Target, a bacterial DUF302 domain-containing protein: MRLYLLEDFTSDQITAITSRLNEMELAGAMEGIYWLPCPQELLSDVQKDHTEECGPHCMAVEINGTELRMELLVRARNKLRCECVSYASPELRAHMIKYIDDMLTELDIYV

Starting nanobody, numbered sequentially along the chain: DVQLQASGGGSVQAGGSLRLSCVASQNLDDLLQAGWYRQVPGSQRERVALIAGVFENYAGSVEGRFTISRDNAKNSIYLQMNNLKPEDSAVYYCRAVKGGIYWGQGTQVTVSS

Predicted structure:
């Protein structure tokens, strides 16, 4: 399992992060789970071909206790299992990690 | 920082159409999400439409009547509003998400019966 893990947030920091993710309207059906849409141009060819049937393609972010975890697996929101579900390329991974890091910087959170 | 400039508001009779435009200071592919919200005085801003990549999401009250779209070459996001109703009257704001949340200046839409 490949993930971007940030830990040891204070209670106030977790509250701010959760509030921002909710404000961005990224919340999923399960508590503590958020869906970050992946930019289309950084998806694999299979993922691009499957966009209409399986998309949107997203990475899951979990807030759990004092931790934030972003799974580096690109998931298809309309298909649980498909060949288009695969780990992000290095370029896509870096881009999505930057989204998280930028959000933390905007909140003045440095971990 | 993302700067947004909204335009295209105006007055129109019910049943009419308007097209809103929003120009972003950054490449649209660098945004996590973009969209349109609207606000009536005394109320909170409400979502009208969102776009992320090729995926579009609409408020139920506008579905089938409004269409969000993008033109990457012009760094622009559009809202085509058809079959307008008096309850669509509001100040419309474009919104971008990239780490933070950024708003354009509002553009007034007024629909008379």
């Amino acid at each position: 399992m490949r993930l971007y893990l940030l830990e040891d947030f204070t209670s106030d920091q977790i509250t701010a992060i959760t509030s921002r993710l909710n404000e961005m309207e990224l919340a999923g059906a399960m508590e503590g789970i958020y869906w970050l849409p992946c930019p289309q141009e950084l998806l694999s060819d299979v993922q691009k071909d499957h966009t209409e049937e399986c998309g949107p393609h997203c990475m899951a972010v979990e807030i759990n206790g004092t931790e934030l975890r972003m799974e580096l697996l690109v998931r298809a929101r309309n298909k649980l299992r498909c060949e288009c579900v695969s780990y992000a390329s290095p370029e896509l991974r870096a881009h999505m990690i930057k989204y998280i890091d930028d959000m933390l910087t905007e909140l003045d959170i440095y971990v | 920082d993302v700067q947004l400039q909204a335009s295209g508001g105006g007055s129109v009779q019910a049943g009419g159409s308007l097209r809103l435009s929003c120009v972003a200071s950054q490449n649209l592919d660098d945004l996590l999400q973009a969209g349109w919200y609207r606000q009536v005085p005394g109320s909170q801003r409400e979502r009208v439409a969102l776009i992320a990549g090729v995926f579009e999401n609409y408020a139920g009250s506008v579905e089938g009547r409004f269409t969000i779209s993008r033109d990457n070459a012009k760094n622009s996001i559009y809202l085509q509003m058809n079959n307008l109703k008096p309850e669509d009257s509001a100040v419309y704001y474009c919104r971008a998400v990239k780490g933070g949340i950024y708003w354009g200046q509002g553009t007034q839409v007024t629909v008379s019966s």

All structures and outcomes below were predicted by a model, and none was tested experimentally.

## Design 1: F55->Y

F55, in the binder's CDR2, rested against target T51, G55 and P56. The calculation favored tyrosine, and this design became the parent. Y55 kept those contacts and added hydrogen bonds to target H57, including its backbone. The hydroxyl probably supplied polar contacts without costing the ring its packing.

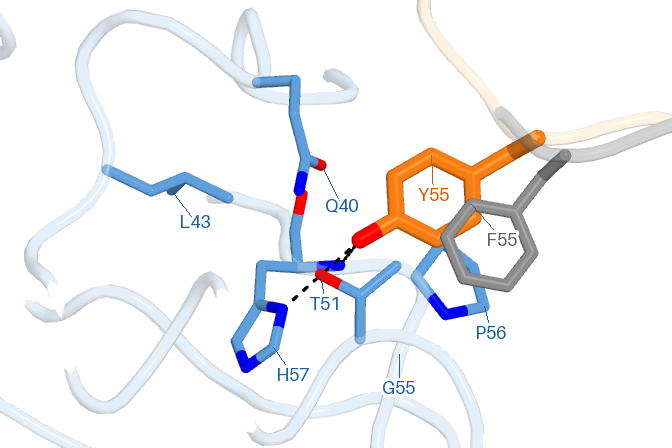
F55->Y, with the old side chain gray, the new one orange and target residues, including T51, P56 and H57, blue. The close-ups each come from a single predicted structure, whose polar contacts are dashed; the text follows the consensus of the predictions, so the two can differ.

## Design 2: G99->A

The backbone of binder G99, in CDR3, hydrogen-bonded to target R20. With alanine, binding was about as likely by the model, so the parent stayed. A99 touched target D102, while binder Y102 lost its hydrogen bond to target E106, perhaps an even trade.

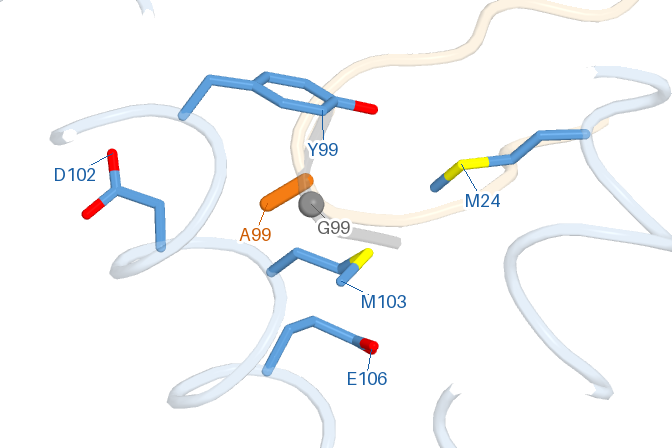
G99->A beside target D102, M103 and E106.

## Design 3: G99->Y

The same glycine, with its backbone bond to target R20, was next replaced by tyrosine. This design was expected to be a much stronger binder and became the parent. Binder Y99 kept the backbone bond, lay against target Y99, D102, M103 and E106, and hydrogen-bonded to D102. Contacts also shifted elsewhere, with the backbone of binder K98 bonding to target Y99. The ring likely covered a helical surface that glycine and alanine were too small to span.

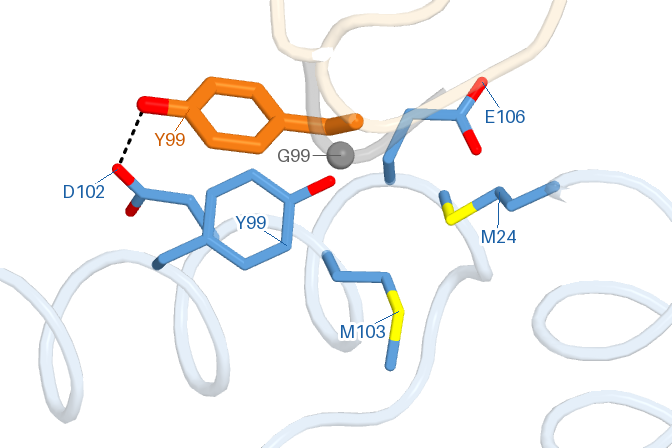
G99->Y beside target Y99, D102, M103 and E106.

## Design 4: Q33->R

Binder Q33, in CDR1, hydrogen-bonded to the backbone of target M24. Arginine was strongly disfavored by the calculation and was dropped. The model could not place this binder reliably, leaving no contacts to interpret. A long, charged side chain may fit poorly beside the nonpolar target residues M24 and L26.

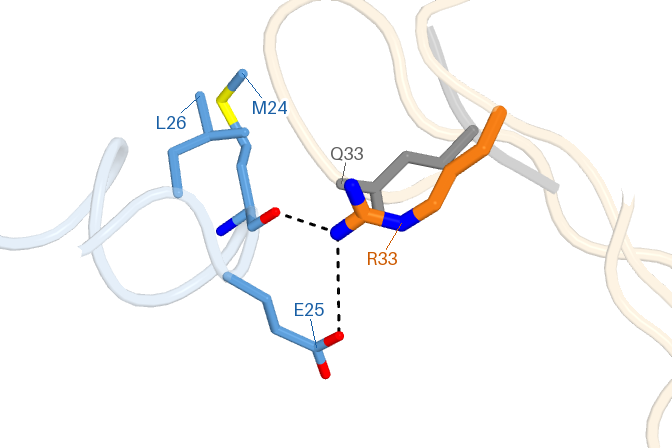
Q33->R with target M24, E25 and L26.

## Design 5: G100->S and I101->V

In CDR3, G100 only grazed target R20, M24 and E106, and I101 leaned on target E23. The pair made binding more likely by the model, and both were carried forward. S100 hydrogen-bonded to R20 and E106, V101 touched E23 and M24, and binder R95 gained a bond to the M24 backbone. Serine may have bridged the charged residues while valine let the loop settle, but this design did not separate their effects.

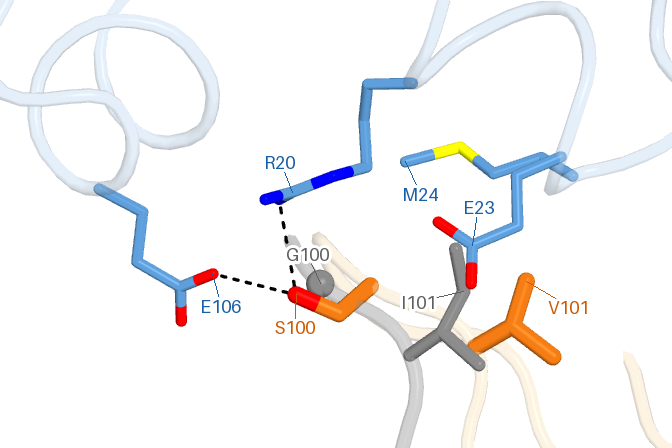
G100->S and I101->V with target R20, E23, M24 and E106.

## Design 6: S100->Y

Binder S100 bridged target R20 and E106 through hydrogen bonds. Tyrosine was expected to give a much weaker binder, and serine stayed. Y100 lay against both residues and bonded to the E106 backbone, but binder Y37 lost its packing against target E25, and binder R95 its bond to target M24. The bulky ring probably displaced the neighboring interface.

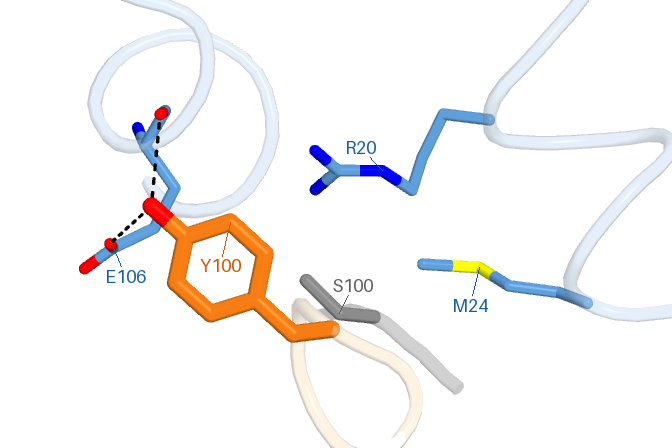
S100->Y near target R20, M24 and E106.

## Design 7: V54->D

V54, in CDR2, sat against target Q40. Aspartate was favored by the calculation and joined the parent. D54 kept that contact and added a hydrogen bond to Q40 through its own backbone, although binder S100 lost its bond to target E106. A polar residue may have seated the loop better beside the glutamine.

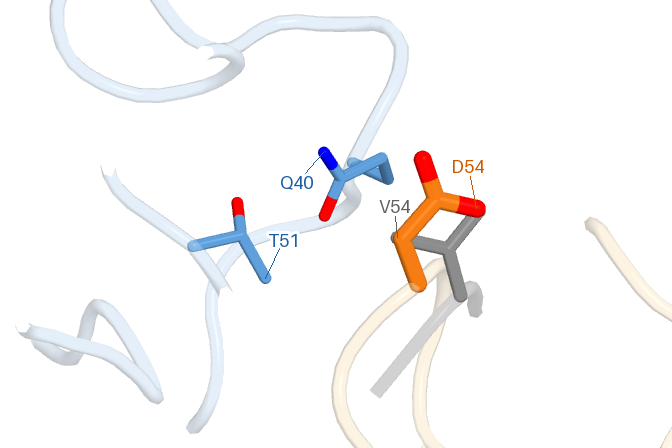
V54->D beside target Q40 and T51.

## Design 8: L32->M and Y99->Q

Binder L32, in CDR1, nestled among target L26, L36, P37 and Y99, while binder Y99 covered target Y99, D102, M103 and E106. By the model, the double replacement was far less likely to bind, and it was discarded. M32 did not touch L36, and Q99 lacked the E106 contact and the D102 hydrogen bond. Flexible chains probably filled these sites less well, though either replacement could have dominated.

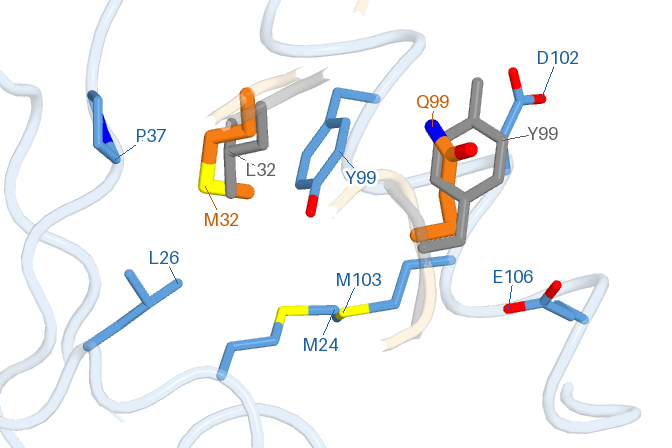
L32->M and Y99->Q with target L26, P37, Y99 and D102.

## Design 9: S100->G

In the current parent, S100 rested on target R20. The calculation disfavored a return to glycine, so serine remained. G100 hardly reached R20, suggesting that the small side chain contributed in its own right.

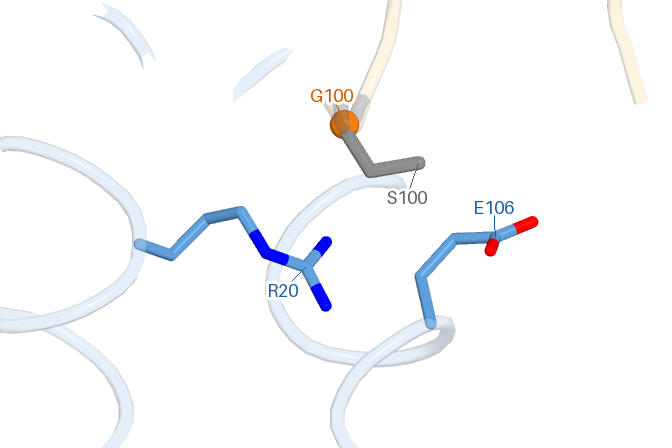
S100->G near target R20 and E106.

## Design 10: Y55->L

Binder Y55 now touched target G55 and P56. Leucine was neither favored nor disfavored by the calculation and was not adopted. L55 kept only P56, but binder A52 reached target P37, and binder D54 gained contacts with target L43 and T51. These adjustments along CDR2 may have offset the missing ring.

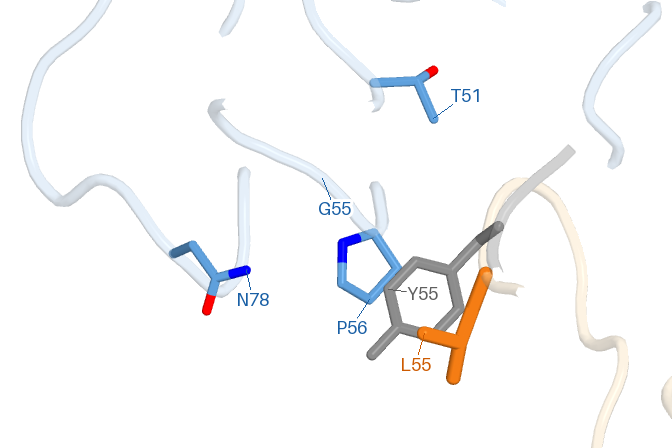
Y55->L with target T51, G55 and P56.

## Design 11: V97->Y and S100->Q

In CDR3, V97 touched target M24 and S100 touched target R20. A much weaker binder was expected from these replacements, and neither was kept. No dependable binding arrangement emerged. Enlarging both residues may have crowded the loop against the target, but there were no contacts to confirm this or single out either one.

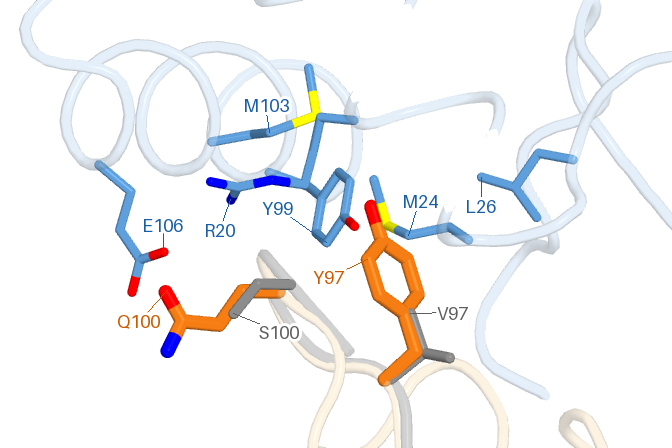
V97->Y and S100->Q laid onto the parent's pose, with target R20, M24 and E106.

## Design 12: G53->S

G53, in CDR2, made only glancing contact with target Q40. Serine left the design less likely to bind by the model, and glycine stayed. S53 hydrogen-bonded to the Q40 backbone, but binder Y55 lost contact with target G55. The new bond may have come at the cost of a loop shape that glycine allowed.

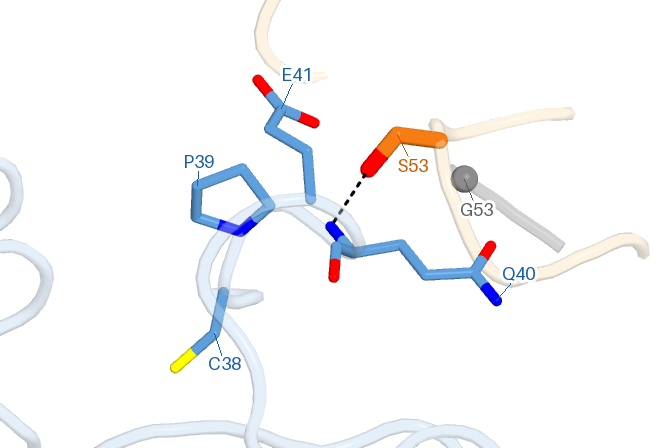
G53->S beside target P39, Q40 and E41.

## Design 13: Y55->H

Histidine replaced binder Y55, which lay on the target loop at G55 and P56. The result was expected to be a weaker binder and was set aside. H55 kept both contacts and added a hydrogen bond to the target G55 backbone, so the contacts did not explain the decline. Possibly the more polar ring suited the proline surface less well.

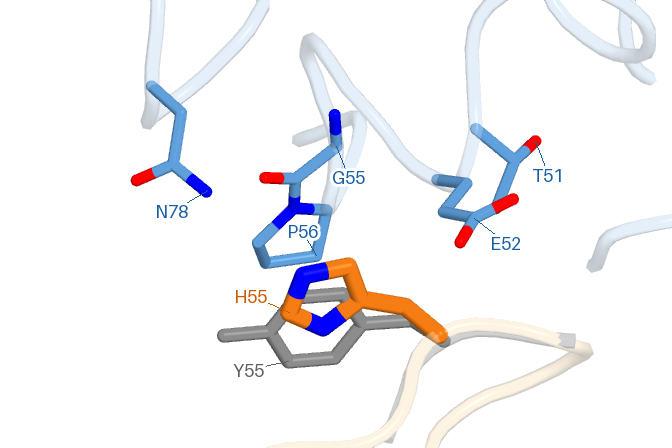
Y55->H near target T51, G55 and P56.

## Design 14: Q33->M and A52->V

Binder Q33 by now only brushed target M24 and L26, and A52, in CDR2, had no consistent target contact. The calculation favored the pair, making this the parent. M33 and V52 both reached target P37, and V52 also met target P56. Binder R95 gained contact with target E25, while binder Y99 lost target E106. Added nonpolar cover over the prolines was the likely benefit, though neither replacement was tried alone.

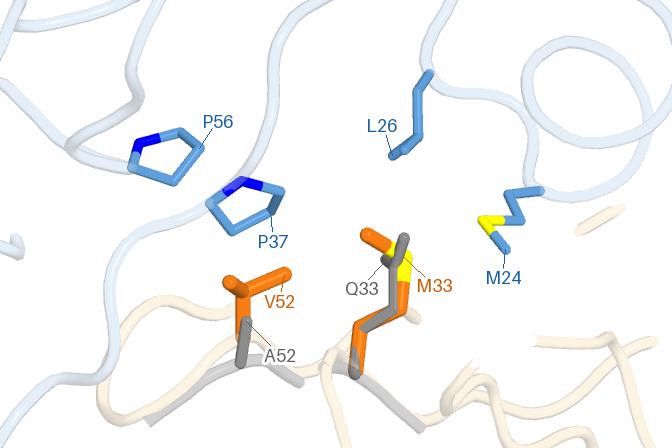
Q33->M and A52->V with target L26, P37 and P56.

## Design 15: L32->E

Binder L32 occupied the patch formed by target L26, L36, P37 and Y99. With glutamate, the model found binding less likely, and leucine was retained. E32 left the patch for target P39 and the Q40 backbone, ending up near the like charge of target E41. Binder M33 also lost target P37. A carboxylate was probably a poor match for this hydrophobic site.

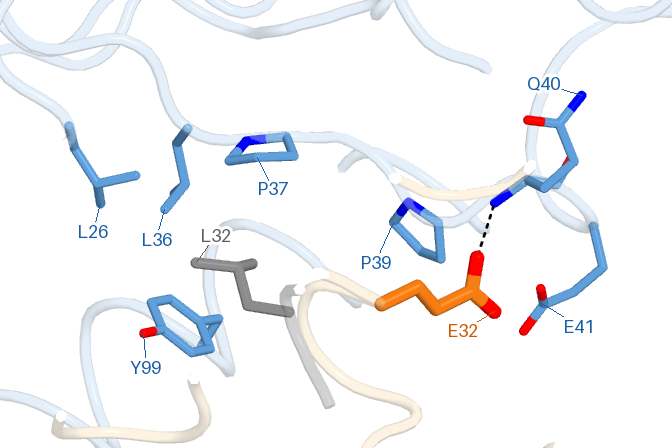
L32->E among target L26, L36, P37, Q40 and E41.

## Design 16: S100->P

In this parent, S100 again hydrogen-bonded to target R20 and E106. Proline was heavily disfavored by the calculation and was not kept. P100 made neither bond and scarcely met R20. It lacks a hydroxyl and a backbone NH, and its rigid ring may also have strained CDR3.

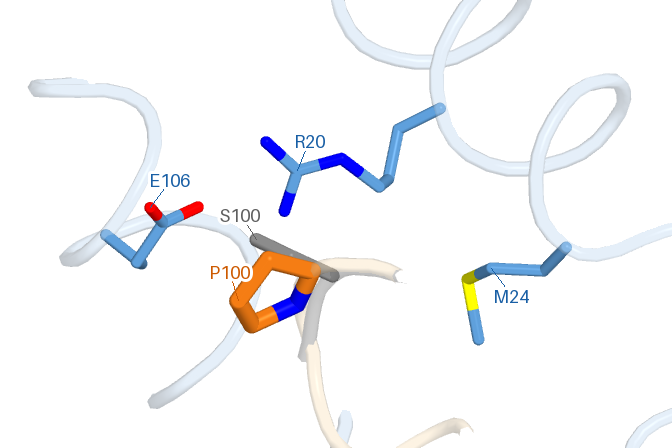
S100->P beside target R20, M24 and E106.

## What the predictions favor

Design 14 was the best overall and, by the model, far more likely to bind than the start. It carried Q33->M, A52->V, V54->D, F55->Y, G99->Y, G100->S and I101->V, and its interface was predicted with confidence.

Final sequence: DVQLQASGGGSVQAGGSLRLSCVASQNLDDLLMAGWYRQVPGSQRERVALIVGDYENYAGSVEGRFTISRDNAKNSIYLQMNNLKPEDSAVYYCRAVKYSVYWGQGTQVTVSS

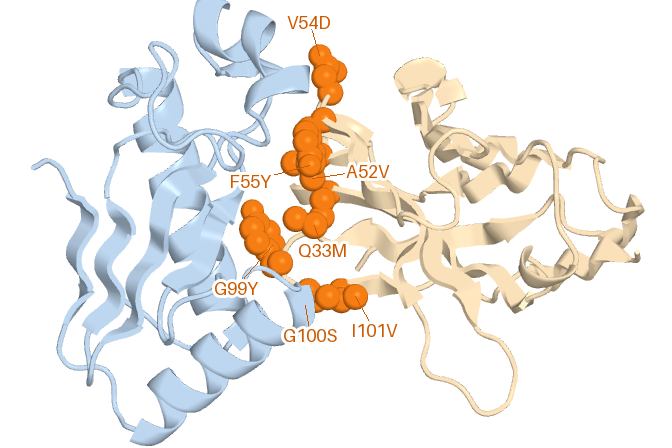
The final complex, with the target pale blue, the binder pale orange and side chains that differ from the start as orange spheres.

In CDR3, the predictions favored tyrosine at binder position 99, spanning target Y99, D102 and M103, followed by a small hydrogen-bonding serine at 100. Valines at binder 97 and 101 covered target M24. Binder Y37, R47 and R95 held target E23 to E25 through hydrogen bonds and a salt bridge, but were never varied.

In CDR1 and CDR2, the predictions favored nonpolar side chains over the target surface around L26, P37 and P56: leucine at 32, the methionine and valine pair at 33 and 52, and tyrosine or leucine at 55. Glycine at 53 and aspartate at 54 suited the edge by target Q40.

The calculation argued against glutamate at binder 32, arginine at 33, serine at 53, histidine at 55, and bulk, proline or glycine at 100. An added hydrogen bond did not make a design more favorable when nearby packing was disrupted.